A binder for the ubiquitin Mut7-C domain-containing protein from Thermosediminibacteraceae faces two kinds of chemistry at one site. The strands offer hydrophobic side chains, while the adjoining tail runs through proline and phenylalanine into two glycines, which offer little but backbone.

The target sequence is: MTKFIGHGMLEIYSKELHIAGEEKLSNVVRFLNIPENLQEHIVFIKGGKTLNDDDLIKDEDEVHFYIVPFGG

The starting design is a three-helix minibinder of 76 residues: SMTKEEFVEVGGDSFIEMIRDNIISKEEAEKMVENAIKVTAERAKAMKSEKEREEYTKYNKEVDDKSFKRIDEYFQ

The two are predicted to dock like this:
Amino acid sequence: MTKFIGHGMLEIYSKELHIAGEEKLSNVVRFLNIPENLQEHIVFIKGGKTLNDDDLIKDEDEVHFYIVPFGG
Amino acid sequence: SMTKEEFVEVGGDSFIEMIRDNIISKEEAEKMVENAIKVTAERAKAMKSEKEREEYTKYNKEVDDKSFKRIDEYFQ
Repeated sequence: MTKFIGHGMLEIYSKELHIAGEEKLSNVVRFLNIPENLQEHIVFIKGGKTLNDDDLIKDEDEVHFYIVPFGG
Repeated sequence: SMTKEEFVEVGGDSFIEMIRDNIISKEEAEKMVENAIKVTAERAKAMKSEKEREEYTKYNKEVDDKSFKRIDEYFQ
């Protein structure tokens, strides 16, 4: 299972997902059910690096996500 | 739902938490702000109203400048 761990107010959107092979971050994020008004203010982190929409997520990955003040 | 001002405050606290907890480096935090500048600049170019574009650009400059200031103040 891929773990998506939300921080602060995003904790309630934390979820484990099954990813067969590899998937783009943008394809997977929609399954987290995050309100659209928050999405432009969310950054996704894996291994200390900010993920882009096109970055690939695998089934054993641990992805953290945070609210940021910019991007909206 | 959150206002823009609430995003700045709550998001600002979260951003500093990421840095404080070594989730991201100083360099990665700066890159996040730089990426946001690019994304919001592209969004501004797609706006039909010049007034909306100018207000949006001014707002984002204030947020982005504050974000760099937060980074600088933390690492001084």

All structures and effects on binding described here are computed rather than measured. Each variant makes one swap in the baseline, the best design so far, and only a swap that ranks better is carried forward.

## S67A

What happens when S67A removes a hydroxyl from the binder's third helix? The variant ranks worse. Serine and alanine both rest against target F70, so the contacts leave the difference unexplained.

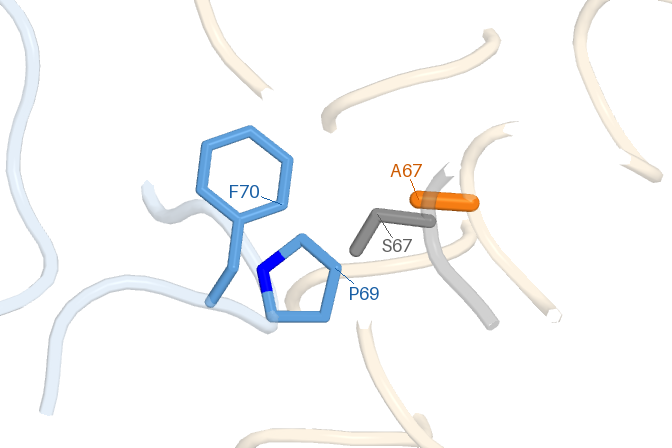
S67A beside target P69 and F70, with the old side chain in gray, the new one in orange and target residues in blue. Dashes in these pictures mark polar contacts in a single prediction; the text follows the consensus of the predictions, so the two can differ.

## E28I

How does E28I, trading charge for hydrocarbon in helix 2, fare? Predicted affinity is essentially unchanged. Glutamate lies against target K49 and hydrogen-bonds to T50, including its backbone, whereas isoleucine only grazes G48 and T50. Those hydrogen bonds appear to add little net benefit.

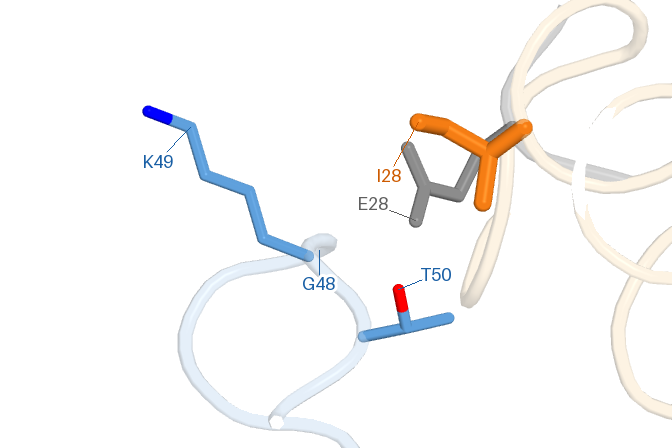
E28I with target G48, K49 and T50.

## R43I

What about isoleucine farther along helix 2, in R43I? This is expected to be a much weaker binder. Arginine hydrogen-bonds to the backbone of target G71 and G72. Isoleucine makes no lasting contact, and binder T40 loses G71 too. A glycine tail has no side chains to grip, so the missing hydrogen-bond donor is the likely cost.

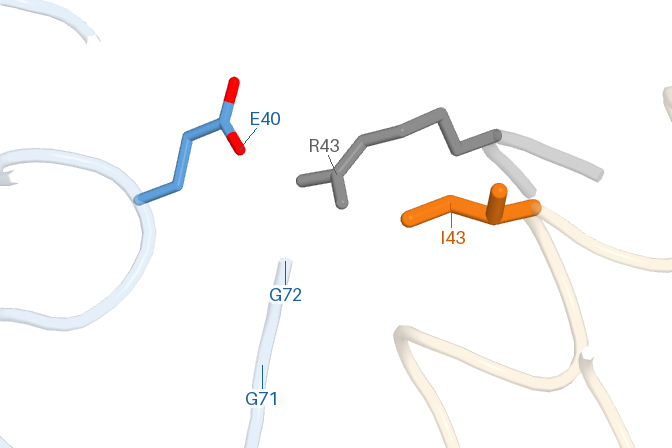
R43I with target E40, G71 and G72.

## V33R

What does V33R do in the middle of helix 2? Predicted affinity decreases sharply. Arginine still touches target F70, as valine does, but binder M18 loses target V43 and I45, and binder M32 also loses I45. Accommodating a long, charged side chain seems to disturb packing on the strands, despite added contacts between helix 3 and the tail.

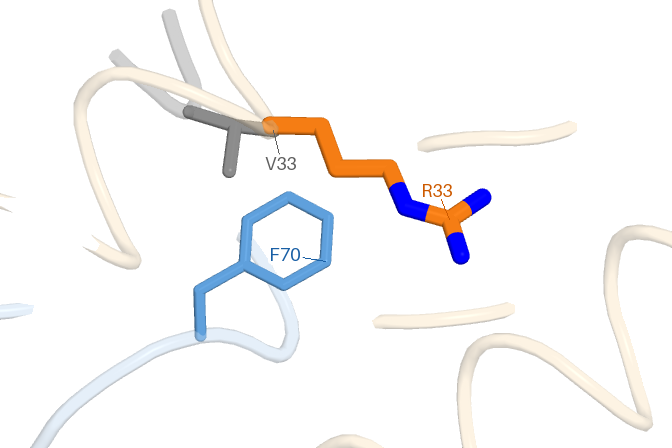
V33R beside target F70.

## F7L

Does F7L, replacing a ring with a branched chain in helix 1, make a difference? It ranks better and becomes the baseline. Phenylalanine meets target L38 and H41, while leucine keeps only L38, and binder M18 loses target V43. Leucine may fit more comfortably, but the contacts do not show why.

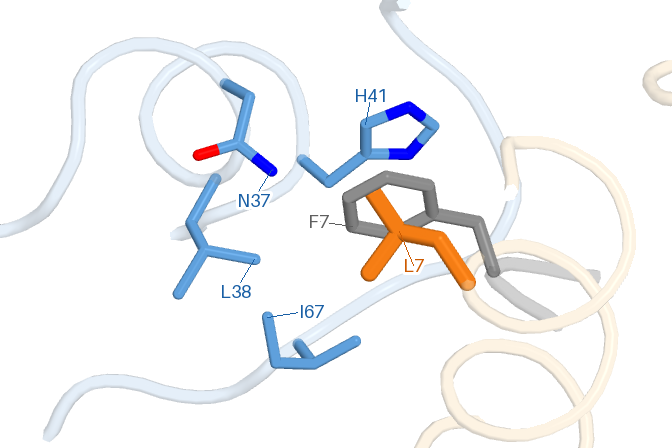
F7L among target N37, L38, H41 and I67.

## V8E

What if V8E puts a negative charge next door? The ranking hardly moves. Valine skims target H41 and P69, and glutamate skims only P69. Packing is both gained and lost elsewhere, and this position seems too peripheral for its charge to matter much.

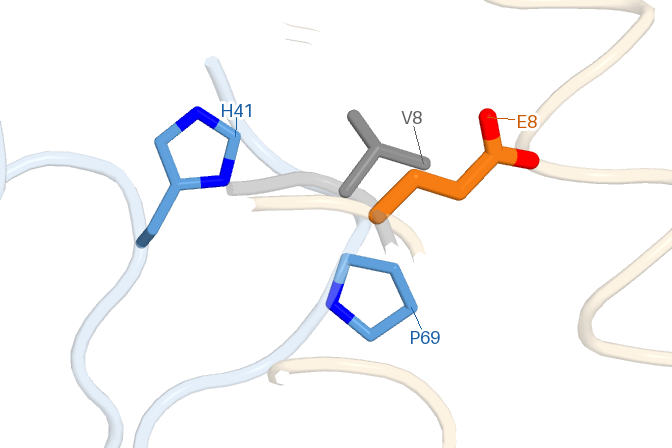
V8E near target H41 and P69.

## A36S

How does helix 2 respond to the added hydroxyl of A36S? The swap is predicted to weaken binding. Both residues touch target F70, but binder T40 loses its contact with target G71, and binder R43 loses its hydrogen bond there. A polar group beside the phenyl ring may unsettle the tail.

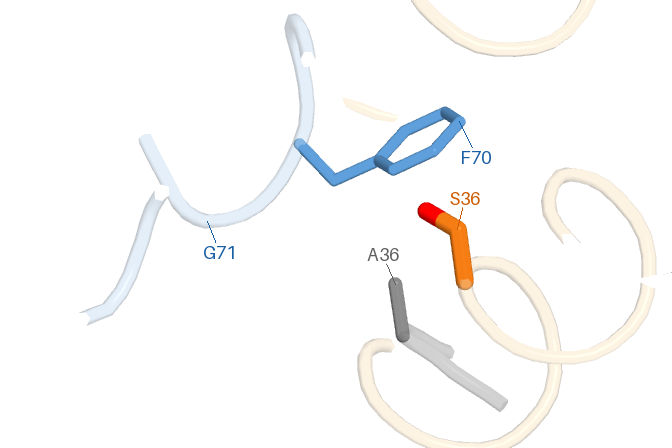
A36S beside target F70 and G71.

## G11Q

What follows when G11Q adds a long side chain to helix 1? The variant ranks far worse. Glycine sits lightly against target I67, V68 and P69. Glutamine reaches P69 and F70 and hydrogen-bonds to the F70 backbone, but the binder shifts, and its F15 loses target P69. There is probably too little room for glutamine in the original arrangement.

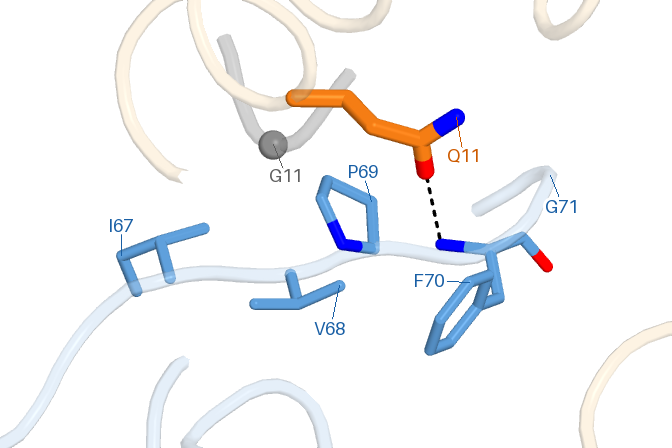
G11Q along target I67 through G71.

## T40K

How does a positive charge in helix 2, from T40K, affect things? It is expected to hurt. Threonine rests on target G71, while lysine merely brushes F70. Contacts change elsewhere too, but a compact side chain plausibly suits this close approach to the backbone better.

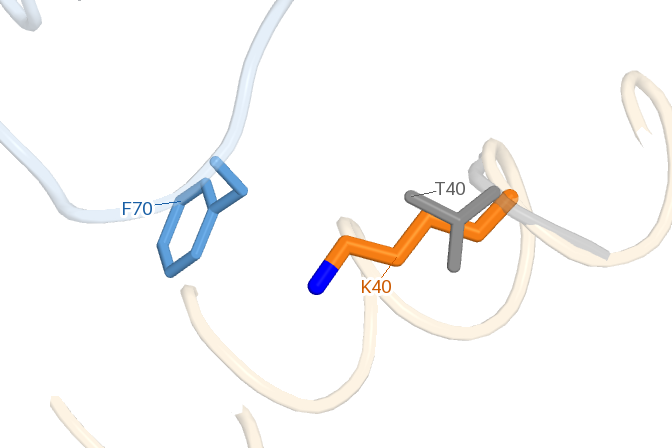
T40K near target F70, with the old binder superimposed on the new pose.

## F15Y

What does one extra hydroxyl do in helix 1, with F15Y? Predicted affinity decreases steeply. Phenylalanine lies against target P69 and F70, and tyrosine retains only P69. Burying a hydroxyl without a partner is costly, which may be why the ring parts from F70.

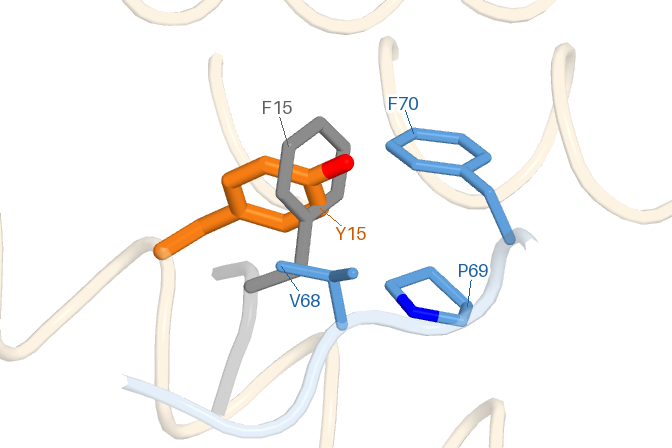
F15Y with target V68, P69 and F70.

## I23G

What if I23G removes a side chain from the loop between helices 1 and 2? Predicted affinity increases, and the swap joins F7L in the baseline. Isoleucine's contact with target Y66 disappears, but helix 1 gains others: binder F15 meets target V68, binder E17 meets Y66, and binder M18 regains V43. Glycine's backbone freedom may let the helix settle against the strands.

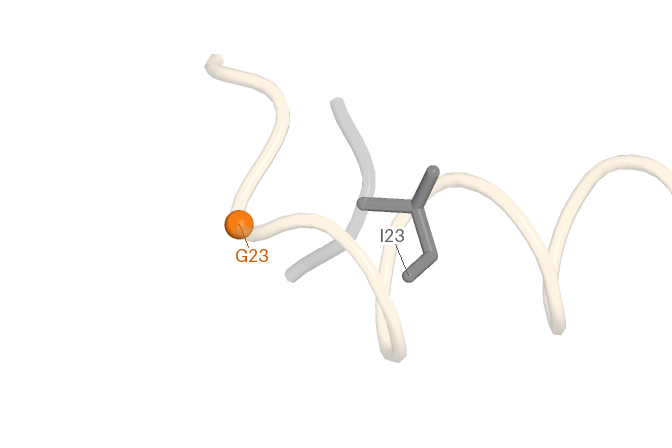
I23G with the old binder superimposed on the new pose and no target residue close enough to draw.

## L7W

How does a large ring compare in helix 1, with L7W? It ranks about level, so leucine stays. In this baseline leucine touches target H41 and I67, and tryptophan adds L38 to no evident advantage. Since so bulky a residue is tolerated, smaller size alone is unlikely to explain the earlier gain from F7L.

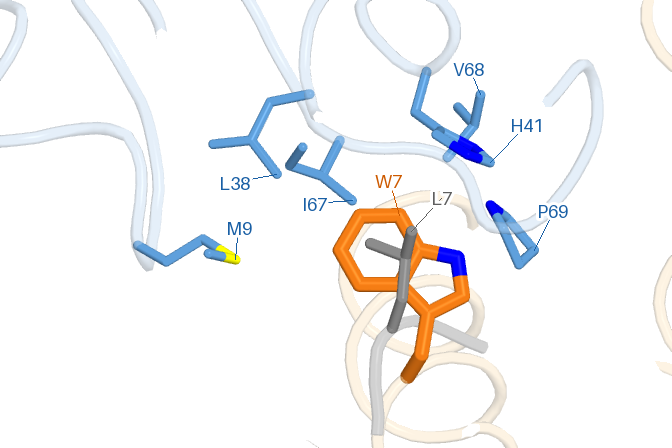
L7W among target residues including L38, H41 and I67.

## S67Q

What about a longer polar residue in helix 3, through S67Q? The variant is expected to be a weaker binder. Serine now only grazes target P69 and F70, and glutamine makes fuller contact with both, which does not explain the loss. With alanine also ranking worse, serine's combination of small size and polarity may be what suits this spot.

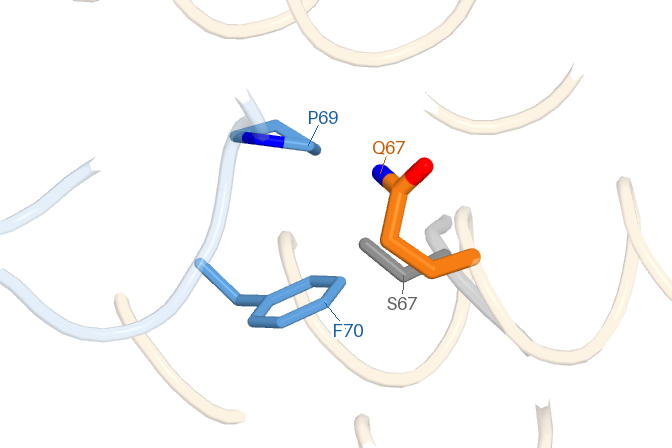
S67Q beside target P69 and F70.

## M18Y

What comes of M18Y, late in helix 1? It is predicted to weaken binding greatly. Methionine spans target V43, I45 and Y66, while tyrosine misses V43, and binder E17 and N22 also lose contacts. A rigid ring probably cannot follow this surface as flexible methionine does.

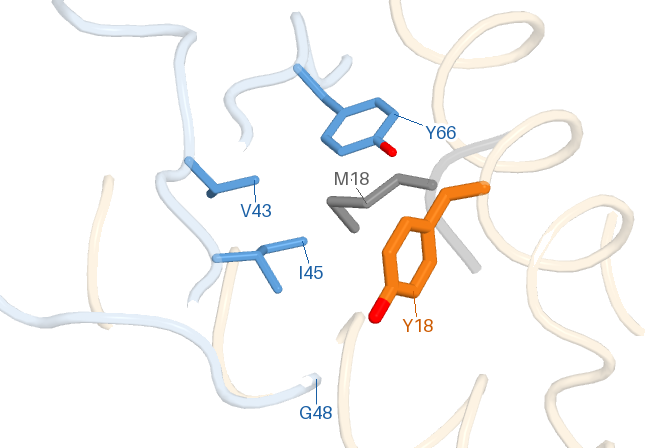
M18Y with target V43, I45, G48 and Y66.

## G11A

Does a single methyl group in helix 1, from G11A, matter? Predicted affinity holds steady, and glycine stays. Alanine turns light touches on target I67, V68 and P69 into firmer packing. Taken with G11Q, this suggests room for a methyl group but not for a long side chain.

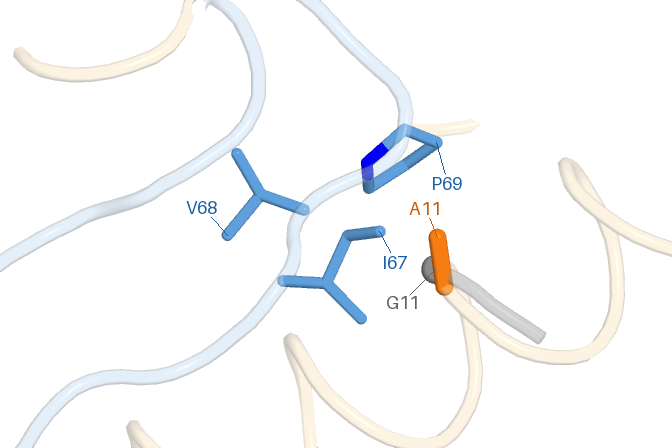
G11A beside target I67, V68 and P69.

## N22I

What happens when N22I makes the end of helix 1 more hydrophobic? The variant ranks worse. Asparagine lies against target I45 and G48 and hydrogen-bonds to Y66. Isoleucine touches G48 and Y66 but cannot make that bond, and binder D21 loses its own bond to Y66. The tyrosine's hydroxyl seems to favor polar neighbors.

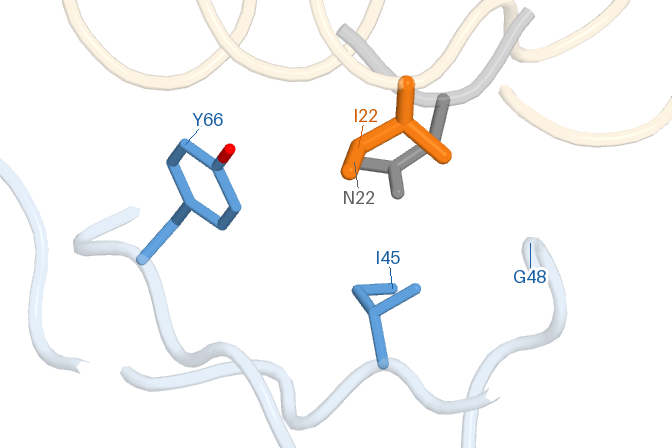
N22I with target I45, G48 and Y66.

## M18R

How does M18R, with its long, flexible side chain, fare in helix 1? It is expected to hurt badly. Arginine reaches target V43, I45 and Y66 just as methionine does, but nearby packing thins and binder N22 loses its hydrogen bond to Y66. The likely problem is a charge pressed into a hydrophobic patch.

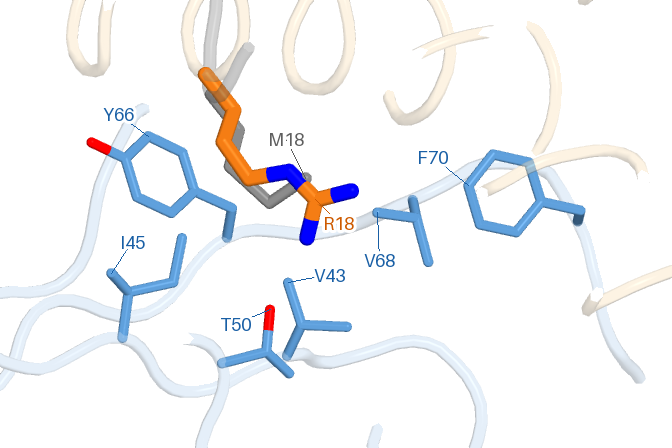
M18R among target residues including V43, I45 and Y66.

## V8E revisited

Does V8E behave differently with G23 in the binder? Again it ranks about the same and is not kept. Valine and glutamate each only brush target P69, supporting the view that this helix 1 position is peripheral.

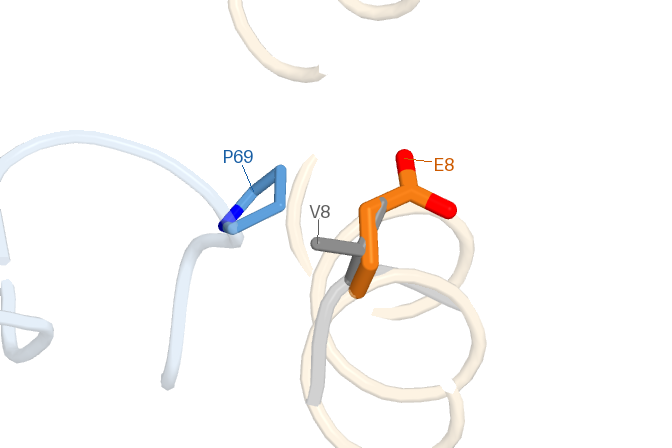
V8E near target P69.

## R43K

What if R43K exchanges one positive residue for another in helix 2? Predicted binding is little changed, so arginine stays. Lysine preserves the salt bridge with target E40 and the hydrogen bond to the G71 backbone, losing the one to G72. Set against R43I, this suggests that a long, positively charged donor matters more than that particular bond.

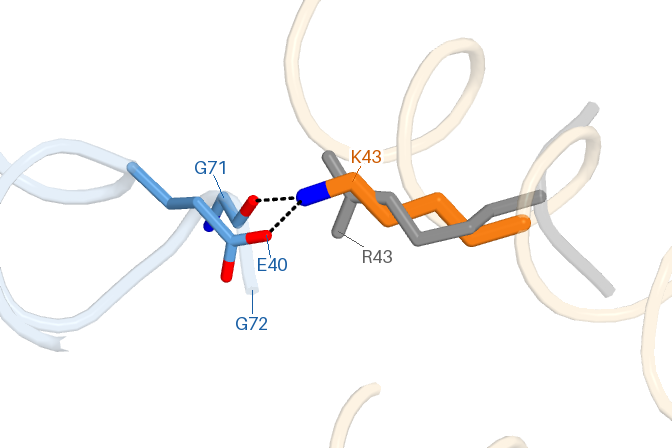
R43K with target E40, G71 and G72.

## What this target wants

The best design carries F7L and I23G and ranks far better than the start, with a confidently predicted interface.

Its sequence is: SMTKEELVEVGGDSFIEMIRDNGISKEEAEKMVENAIKVTAERAKAMKSEKEREEYTKYNKEVDDKSFKRIDEYFQ

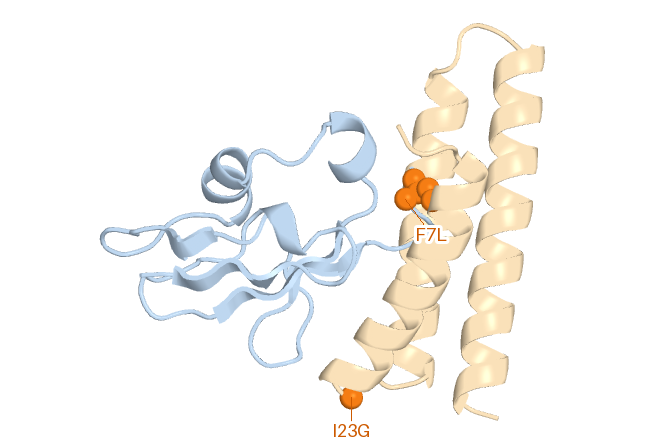
The final complex, with the target in pale blue, the binder in pale orange and side chains that differ from the start as orange spheres.

On the strands, the predictions favor a flexible, uncharged side chain, binder M18, across target V43, I45 and Y66, with polar binder D21 and N22 hydrogen-bonding to Y66. Around target P69 and F70 they favor a nonpolar lining, supplied by binder F15, V33 and A36, with V63 also in contact and a small serine at position 67. At the glycine tip, they favor compact binder T40 and arginine or lysine at position 43. Binder Y56 also hydrogen-bonds there, though no swap tests it.

Elsewhere in the binder, the predictions prefer glycine at loop position 23, leucine or tryptophan at 7, and glycine or alanine at 11, while positions 8 and 28 appear tolerant. They argue against arginine at 18 or 33, tyrosine at 18, added hydroxyls at 15 or 36, long side chains at 11 or 40, and hydrocarbon in place of the hydrogen-bonding groups at 22 and 43.